# Mutating an antibody Fv against mouse lymphocyte antigen 6I

The target is mouse lymphocyte antigen 6I: ERAQGLECYQCYGVPFETSCPSFTCPYPDGFCVAQEEEFIANSQRKKVKSRSCHPFCPDEIEKKFILDPNTKMNISCCQEDLCNAAVPTGG

The starting Fv is: VH: QVQLVQSGAEVKKPGSSVKVSCKASGGTSNNFVIHWVRQAPGQGLEWMGGIVLNSGETDYNQRFKGRVTITADESTSTAYMELSSLRSEDTAVYYCARIDYESGSGTLKSYWGQGTLVTVSS VL: DIVMTQTPLSLSVTPGQPASISCRSSQSLLYPDGINRLHWYLQKPGQSPQLLIYFVSNRASGVPDRFSGSGSGTDFTLKISRVEAEDVGVYYCMQMVRLPFTFGQGTKLEIK

Backbone model:
């Protein structure tokens, strides 16, 4: 168990209905990440999801410096096997 | 077309402060970050911090902790960087930059001011 | 902070010959959306830095196709297939995956 490393779902910029495979996160003490984004492309509203792992969890100010400020973006992090199936709703 | 114009060169004494302005024009939105990057003579580029223009949220390179204050006036699309307690090693060209990521097209665009030379000498 | 290490720091090239610049990061530059946030800038003598390559391999507007970028994770390369006189200046890699953003030390390219 401890020797296997964290298991996370992995997919990048896919439709929400896409089933994502799992993989072993290569980062010690890493995070499973669920990212969901809505933006306008070619005059159409597009929604995509990404699942991955990351060595740290981005904070809210950091996201504003890194990501497109004109999109709706949700990112959540967790540290249990396969915990990044969805972004928890929050209010 | 986006354009960044900075205030003019300054000569300062050690222990004083300098405030450099950066006016952004040619865009359609204030929803962007202005970054401050400095370059000492013959040296590389060093990110100092930045500000989200429309919200005023900032982040600073901890190397400058306590000495850098970045502010913005959204009504004029102008950012300011103030560096206090100046030392001779703060002699550098100070750039402002706007680096926009557009996720729909997957593009990054980068706009830099002309640079402001700040010379610190006794 | 993510440390960006460029090699070589200085490069002297005969016109028409290729050049290659390496950039290595102390941490992965892969962001959770699958994009490696590594950019290349060129600073020509007396000018502000200008964007050359973004997201590893995409040329900025107006950049000739003799410039290319590659790599992933922590190892990245900028290549110039045939160096021209206008390519002189200092090349910087930059990471934009984690604050504070950081640059490599720069690689000065000169014509031999």
């Amino acid at each position: 168990e401890r020797a296997q490393g964290l298991e996370c779902y992995q997919c990048y910029g896919v439709p929400f209905e896409t089933s994502c495979p799992s993989f072993t996160c290569p980062y010690p003490d890493g995070f499973c990440v669920a990212q969901e984004e809505e933006f306008i492309a070619n005059s159409q509203r597009k929604k995509v999801k990404s699942r991955s792992c990351h060595p740290f969890c981005p904070d809210e100010i950091e996201k504003k410096f890194i990501l497109d400020p004109n999109t709706k973006m949700n990112i959540s992090c967790c540290q249990e096997d396969l915990c990044n199936a969805a972004v928890p709703t929050g209010g | 077309q986006v354009q960044l114009v900075q205030s003019g060169a300054e000569v300062k004494k050690p222990g004083s402060s300098v405030k450099v302005s950066c006016k952004a024009s040619g865009g359609t939105s204030n929803n962007f970050v202005i970054h401050w990057v400095r370059q000492a003579p013959g040296q590389g580029l060093e990110w100092m911090g930045g500000i989200v223009l429309n919200s005023g949220e900032t982040d600073y390179n901890q190397r400058f902790k306590g000495r850098v204050t970045i502010t913005a006036d959204e009504s004029t699309s102008t950012a300011y960087m103030e560096l206090s307690s100046l030392r001779s090693e703060d002699t550098a060209v100070y750039y402002c930059a706007r680096i926009d990521y557009e996720s729909g097209s997957g593009t990054l665009k980068s706009y830099w001011g002309q640079g402001t030379l700040v010379t610190v000498s006794s | 902070d993510i440390v960006m290490t460029q090699t070589p720091l200085s490069l002297s090239v005969t016109p028409g010959q290729p050049a290659s610049i390496s950039c290595r990061s102390s941490q992965s530059l892969l962001y959770p959306d699958g994009i490696n946030r590594l950019h290349w800038y060129l600073q020509k003598p007396g000018q502000s830095p200008q964007l050359l390559i973004y997201f590893v391999s995409n040329r900025a507007s107006g950049v000739p196709d003799r410039f290319s970028g590659s790599g992933s994770g922590t190892d990245f390369t900028l290549k110039i297939s045939r160096v021209e006189a206008e390519d002189v200046g200092v090349y910087y890699c930059m990471q934009m995956v984690r604050l504070p953003f950081t640059f490599g030390q720069g690689t000065k390219l000169e014509i031999k």

Binder residues carry H: (heavy) or L: (light), target residues have no prefix, and each chain is numbered sequentially. All structures and outcomes here are computed predictions, untested by experiment.

## H:N31→I/H:G50→S/H:E57→L

H:N31 hydrogen-bonds to P69 and N70, H:G50 grazes F65, and H:E57 forms a salt bridge with K64. What happens when they become isoleucine, serine and leucine?

Prediction: The mutant is strongly disfavored against the starting design, which remains the reference. It cannot be placed reliably on the target. Lost polar contacts or crowding near F65 could be responsible.

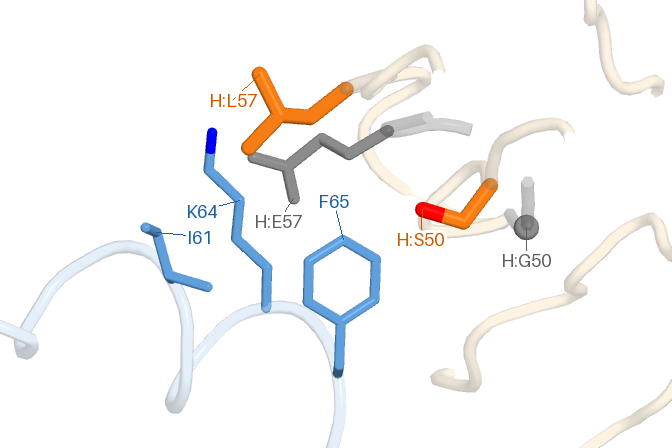
H:E57→L and H:G50→S near I61, K64 and F65, with old side chains gray, new ones orange and target residues blue. Here and below, any dashes link polar atoms that lie close in one sampled model; the description keeps to bonds found in a majority of the models.

## L:P32→F/L:D33→N

L:P32 rests on V33 and H54 and bonds to S52 through its backbone, while L:D33 skims Y12, Q35, S50 and L67. How do phenylalanine and asparagine compare?

Prediction: The pair is expected to help and becomes the reference. L:F32 gives up the S52 bond but extends its packing to F56, P58 and I75, while L:N33 makes only light contact. Covering this largely hydrophobic patch may explain the gain, though the mutations are not tested separately.

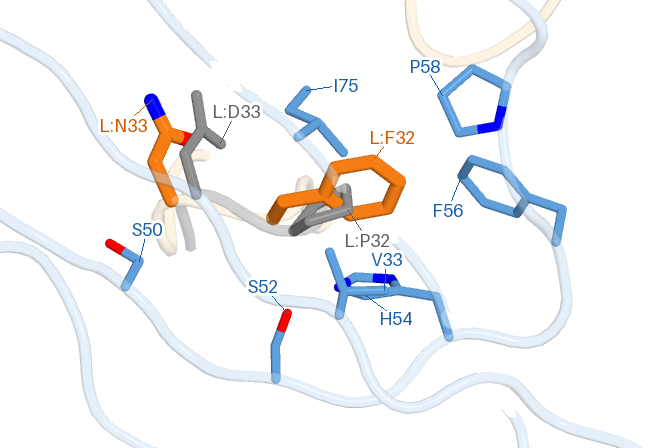
L:P32→F/L:D33→N with V33, S50, H54, F56, P58 and I75.

## H:S29→F/H:E102→I/L:F32→P

H:S29 has no lasting contact, H:E102 brushes D68, and L:F32 covers the patch around P58. What comes of phenylalanine, isoleucine and proline in their places?

Prediction: The mutant is inferior by the score. Neither heavy-chain position gains a contact. L:P32 recovers the S52 bond but leaves F56, P58 and I75, probably a poor trade.

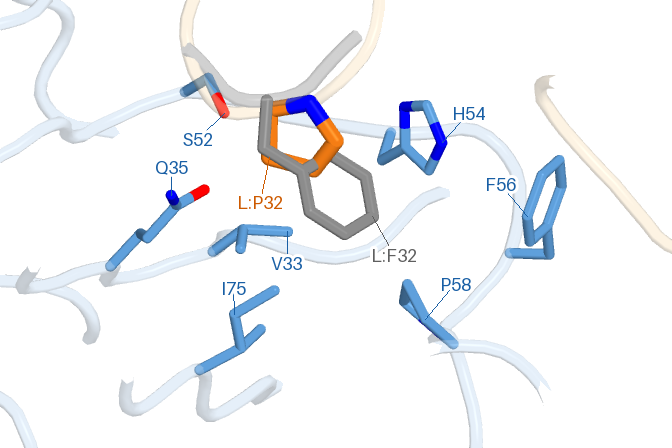
L:F32→P with V33, S52, H54, F56, P58 and I75.

## H:G50→Y

H:G50 only just reaches F65. What does a tyrosine do here?

Prediction: It is predicted to destabilize the complex greatly. H:Y50 packs against F65, but H:V33 and H:W47 lose their hold on that ring. The added bulk seems to push F65 out of its pocket.

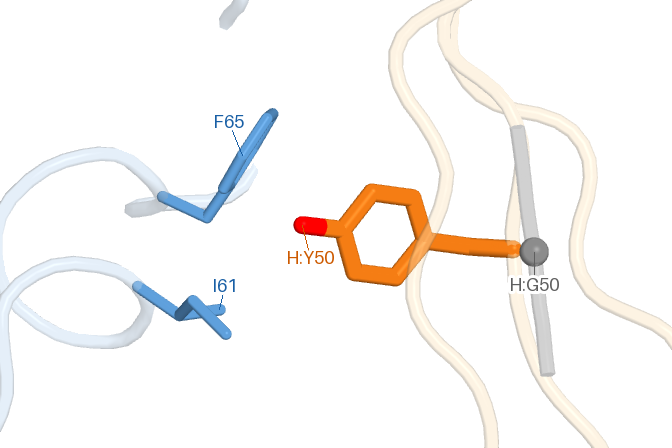
H:G50→Y beside I61 and F65, with the old binder overlaid on the new pose.

## L:N33→D/L:F101→V

L:N33 lightly touches Y12, Q35 and S50, and L:F101 lies against F65 and I66. What if they become aspartate and valine?

Prediction: The calculation is indifferent, and the reference stays. L:D33 sits near the like-charged E37, and L:V101 has no steady contact. Both look unfavorable, so these contacts do not explain the tie.

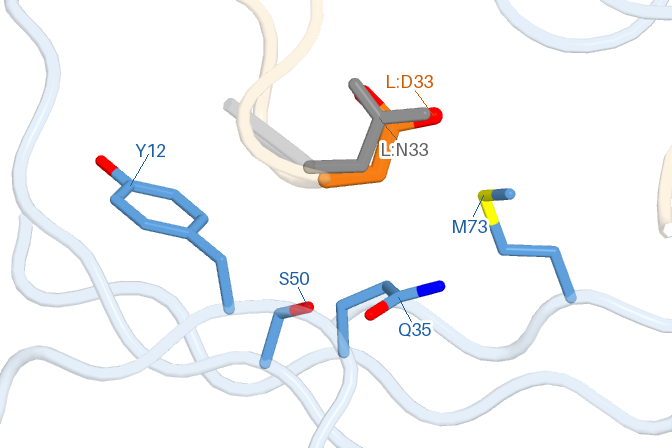
L:N33→D with Y12, Q35, S50 and M73.

## H:V52→Y

H:V52 sits against K64 and F65. How does the larger tyrosine fare?

Prediction: It is expected neither to help nor to hurt, and is not kept. H:Y52 merely skims K64, F65 and P69, suggesting that close packing here is dispensable.

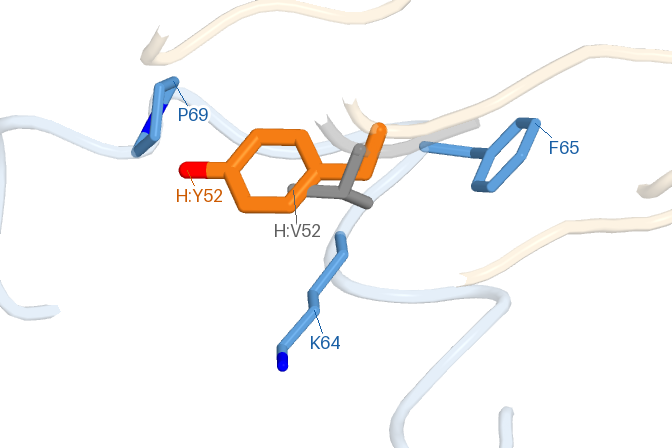
H:V52→Y with K64, F65 and P69.

## L:S28→K

L:S28 has a glancing contact with Y27. Does a long, positive lysine change anything?

Prediction: The mutant is level with the reference and is set aside. L:K28 still only grazes Y27, as might be expected at the rim of an interface.

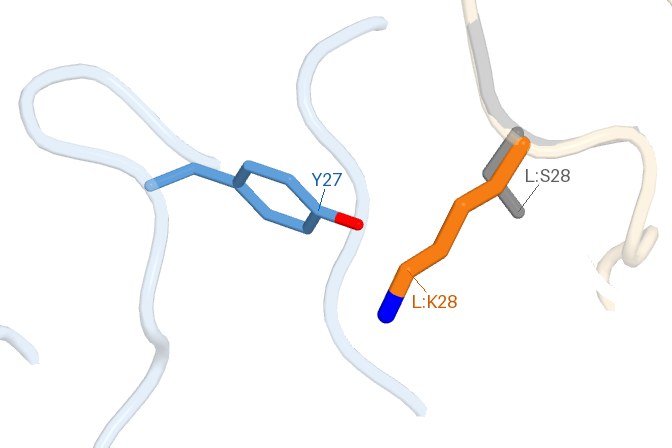
L:S28→K beside Y27.

## L:Y31→D/L:F32→W/L:R98→K

L:Y31 contacts F56, I66 and L67, L:F32 covers the adjoining patch, and L:R98 leans on F56 while pairing with E62. What follows from aspartate, tryptophan and lysine?

Prediction: The combination is expected to hurt. L:W32 packs broadly, reaching I66 and L67, but L:D31 and L:K98 hardly engage the target. None of the three packs against F56, and the E62 salt bridge is gone, losses that plausibly outweigh the larger ring.

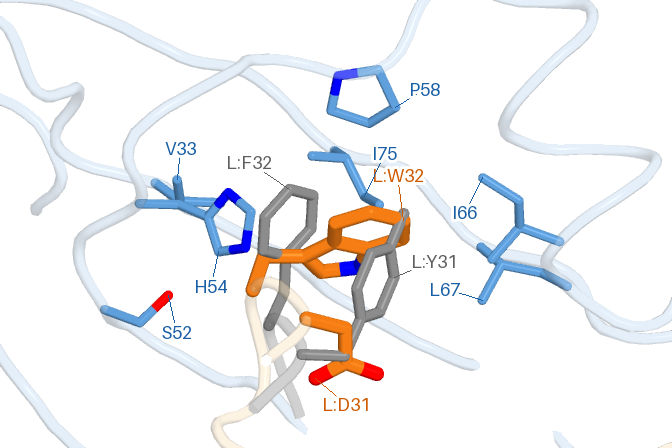
L:F32→W and L:Y31→D with V33, H54, P58, I66, L67 and I75.

## H:V52→L/H:S105→L/L:F32→P

H:V52 touches K64 and F65, H:S105 has no regular partner, and L:F32 spans the patch around P58. How do two leucines and a proline perform?

Prediction: They are disfavored by the calculation. The leucines find no new partners, and L:P32 again falls short of F56, P58 and I75. Both proline revertants share this loss, making it the likeliest cause.

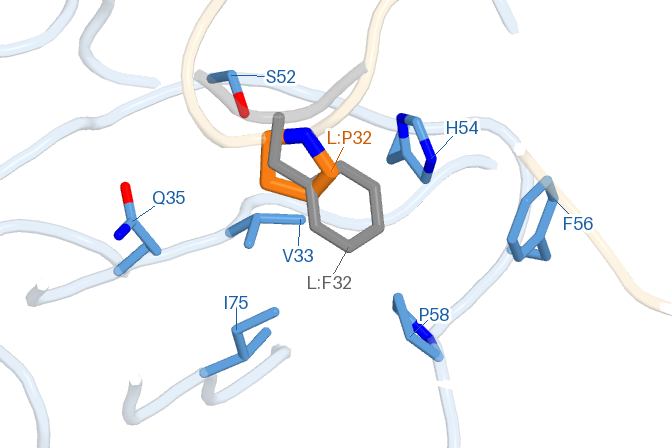
L:F32→P among V33, H54, F56, P58 and I75.

## H:V33→I

H:V33 lines the pocket for F65. What does isoleucine, one carbon larger, do there?

Prediction: It is predicted to stabilize the complex slightly, and this mutant becomes the reference. H:I33 keeps the F65 contact, and H:E57 now reaches I61. The extra carbon may fill the pocket more snugly.

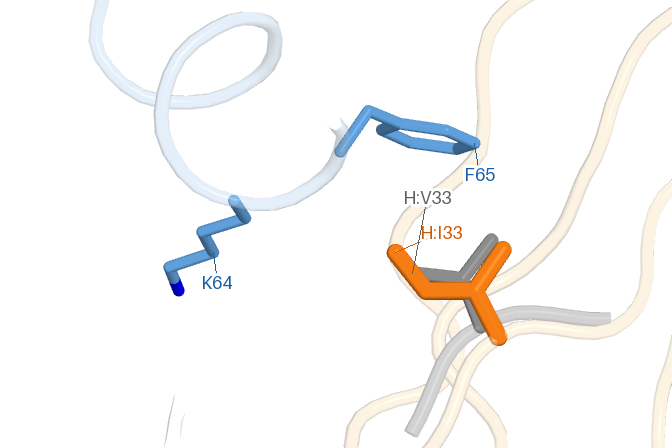
H:V33→I beside K64 and F65.

## L:V97→L

L:V97 rests against F56. What does a similarly small enlargement, to leucine, bring?

Prediction: The mutation is expected to hurt. L:L97 still meets F56, but L:Y31 exchanges F56 for L67. Leucine's different branching may disturb the local packing.

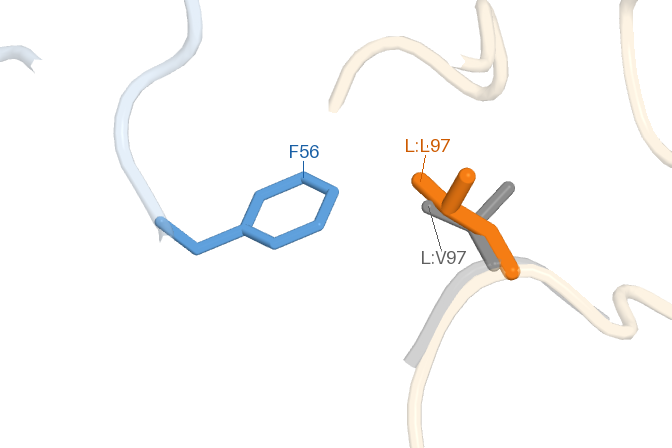
L:V97→L beside F56.

## H:I33→V/H:S110→A/L:N33→D

H:I33 contacts F65, H:S110 makes no steady contact, and L:N33 skims Y12, Q35 and S50. What is the effect of valine, alanine and aspartate?

Prediction: The set is predicted to destabilize the complex. H:V33 retains F65, H:A110 stays uninvolved, and L:D33 approaches E37. Reduced pocket filling and charge repulsion may combine, although an earlier mutant tolerates this aspartate.

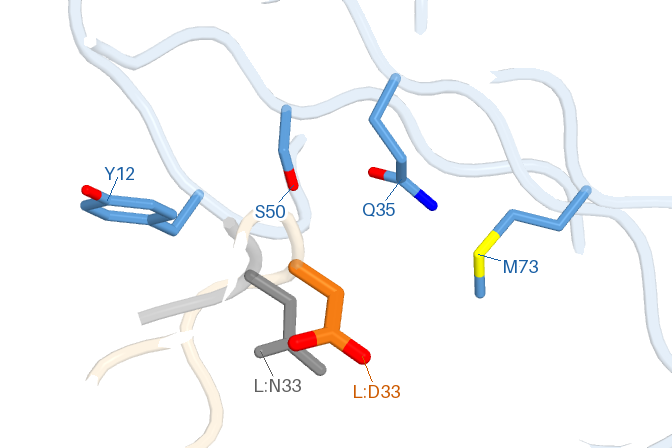
L:N33→D near Y12, Q35, S50 and M73.

## H:G104→A/L:V97→L

H:G104 brushes F39 and D68, while L:V97 touches F56. How does alanine at the first work with leucine at the second?

Prediction: The mutant is slightly inferior by the score. H:A104 packs against F39 and L:L97 against F56, which L:Y31 again loses. The penalty is milder than for leucine alone, so alanine may compensate a little.

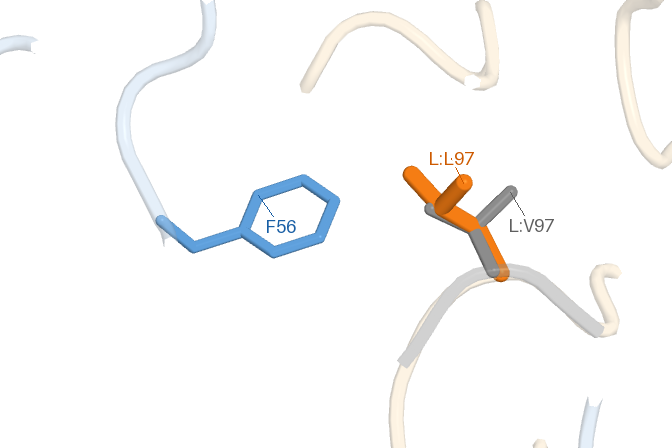
L:V97→L next to F56.

## H:S55→D/H:G106→N/L:Y31→F

H:S55 and H:G106 lack stable contacts, and L:Y31 lies on F56 and I66. What happens with aspartate, asparagine and phenylalanine?

Prediction: The trio is slightly favored by the calculation and becomes the reference. H:D55 forms a salt bridge with K64, L:F31 packs against I66 and L67, and H:N106 finds no partner. Either the charge pair or the less polar ring could contribute.

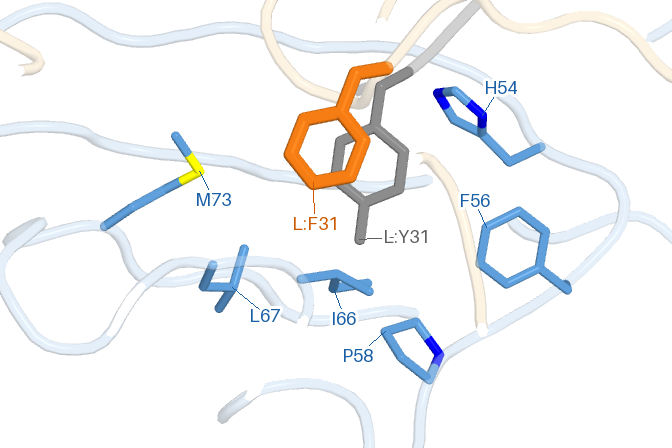
L:Y31→F with H54, F56, P58, I66 and L67.

## L:R98→M

L:R98 lies along F56 and forms a salt bridge with E62. How does uncharged methionine compare?

Prediction: The two are about equal by the score, and arginine stays. L:M98 keeps F56 without the salt bridge, suggesting that the charge adds little.

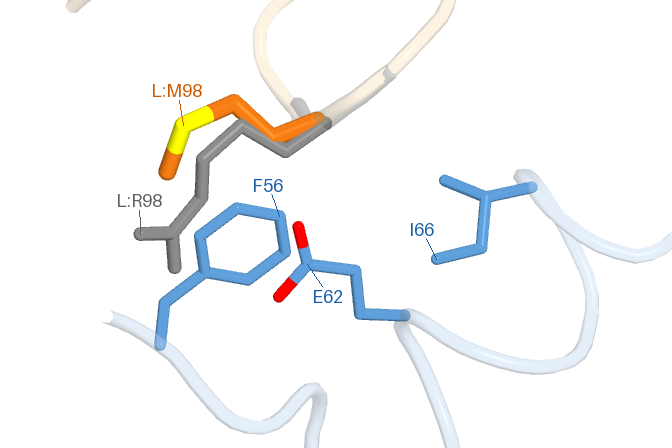
L:R98→M with F56, E62 and I66.

## H:N31→I/L:F31→W/L:F32→A

H:N31 bonds to P69 and N70, L:F31 touches I66 and L67, and L:F32 covers V33, Q35, H54, F56, P58 and I75. What if they become isoleucine, tryptophan and alanine?

Prediction: Computed stability is essentially unchanged, and the reference stands. H:I31 keeps only its packing against P69. L:W31 hydrogen-bonds to Q35 and spreads over H54, F56, P58 and I75, while the L:A32 backbone bonds to S52 and H54. One large ring apparently can take over its neighbor's job.

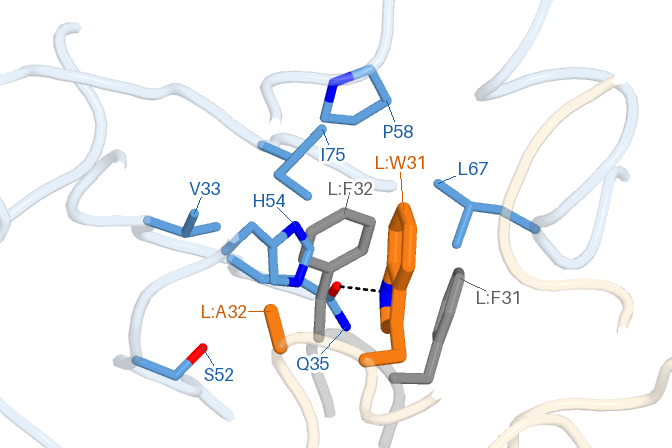
L:F32→A and L:F31→W with V33, Q35, S52, H54, P58 and I75.

## H:I33→V/L:N33→D

H:I33 now meets both F65 and P69, and L:N33 lightly touches residues including E37 and M73. What does restoring the starting residues do?

Prediction: The double reversion is disfavored. H:V33 keeps both partners, and L:D33 packs against M73 but brings its charge close to E37. Repulsion together with a looser F65 pocket is again a plausible reading.

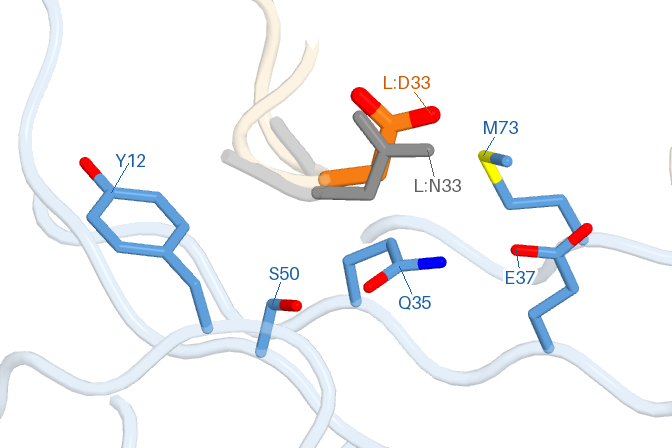
L:N33→D with Y12, Q35, E37, S50 and M73.

## L:F31→Y

L:F31 sits on I66 and L67. Does giving the ring back its hydroxyl matter?

Prediction: Tyrosine is inferior by the score. It retains both contacts, though L:V97 loses F56. This single mutation supports a role for phenylalanine in the earlier gain, perhaps because a hydroxyl is costly in hydrophobic surroundings.

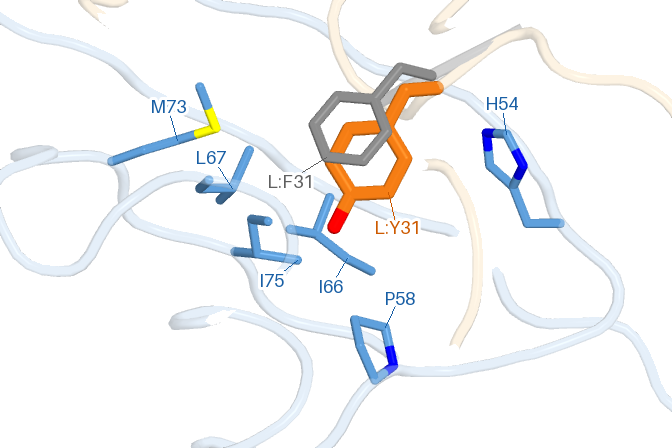
L:F31→Y with H54, P58, I66, L67, M73 and I75.

## H:V52→E/H:D55→E/L:L99→F

H:V52 touches F65, H:D55 pairs with K64, and L:L99 contacts E62 and F65. What results from two glutamates and a phenylalanine?

Prediction: The mutant is expected to hurt severely. H:E55 preserves the salt bridge and L:F99 adds I61, but H:E52 scarcely reaches F65, and H:D59 loses it. Added charge or bulk around F65 may be responsible, though no single mutation can be blamed.

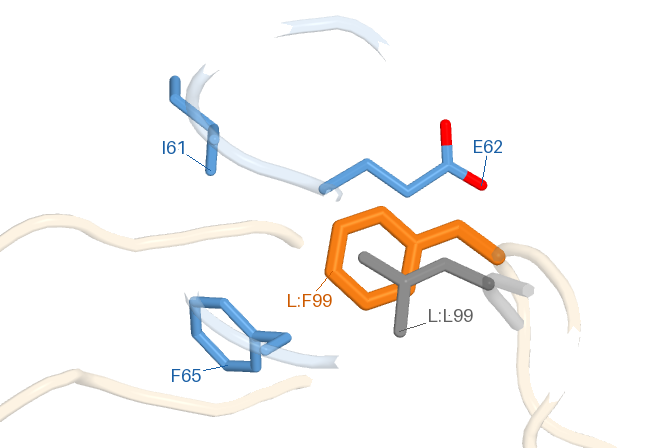
L:L99→F with I61, E62 and F65.

## The resulting design

The best design carries H:V33→I/H:S55→D/H:G106→N/L:Y31→F/L:P32→F/L:D33→N. It is far superior to the start by the score, and its interface is modelled with confidence.

Its sequence is: VH: QVQLVQSGAEVKKPGSSVKVSCKASGGTSNNFIIHWVRQAPGQGLEWMGGIVLNDGETDYNQRFKGRVTITADESTSTAYMELSSLRSEDTAVYYCARIDYESGSNTLKSYWGQGTLVTVSS VL: DIVMTQTPLSLSVTPGQPASISCRSSQSLLFFNGINRLHWYLQKPGQSPQLLIYFVSNRASGVPDRFSGSGSGTDFTLKISRVEAEDVGVYYCMQMVRLPFTFGQGTKLEIK

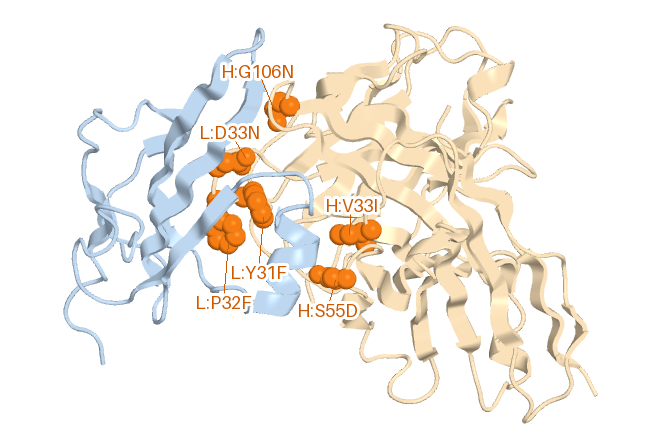
The whole final complex, with the target pale blue, the binder pale orange and side chains that differ from the start as orange spheres.

## What does this target want from a binder?

The predictions favor aromatic cover over the patch formed by V33, H54, F56, P58, I66, L67 and I75. L:F31 and L:F32 provide it, and a mutant with L:W31 beside L:A32 does about as well. At the F56 edge, L:V97 is preferred to leucine, while L:R98 can be arginine or methionine.

They also favor a snug, mostly hydrophobic pocket for F65, with H:I33, H:V52, L:L99 and L:F101 around the ring and H:G50 leaving room, although some changes at H:V52 and L:F101 are tolerated. Beside the pocket, acidic H:D55 and H:E57 complement K64, but their separate contributions are untested.

The calculation argues against bulk at H:G50, a hydroxyl on L:F31, and removing the L:F32 ring without replacing its cover. Less certainly, because the evidence comes from combined mutations, it disfavors acidic replacements for H:V52 and L:F31, and prefers neutral L:N33 beside E37.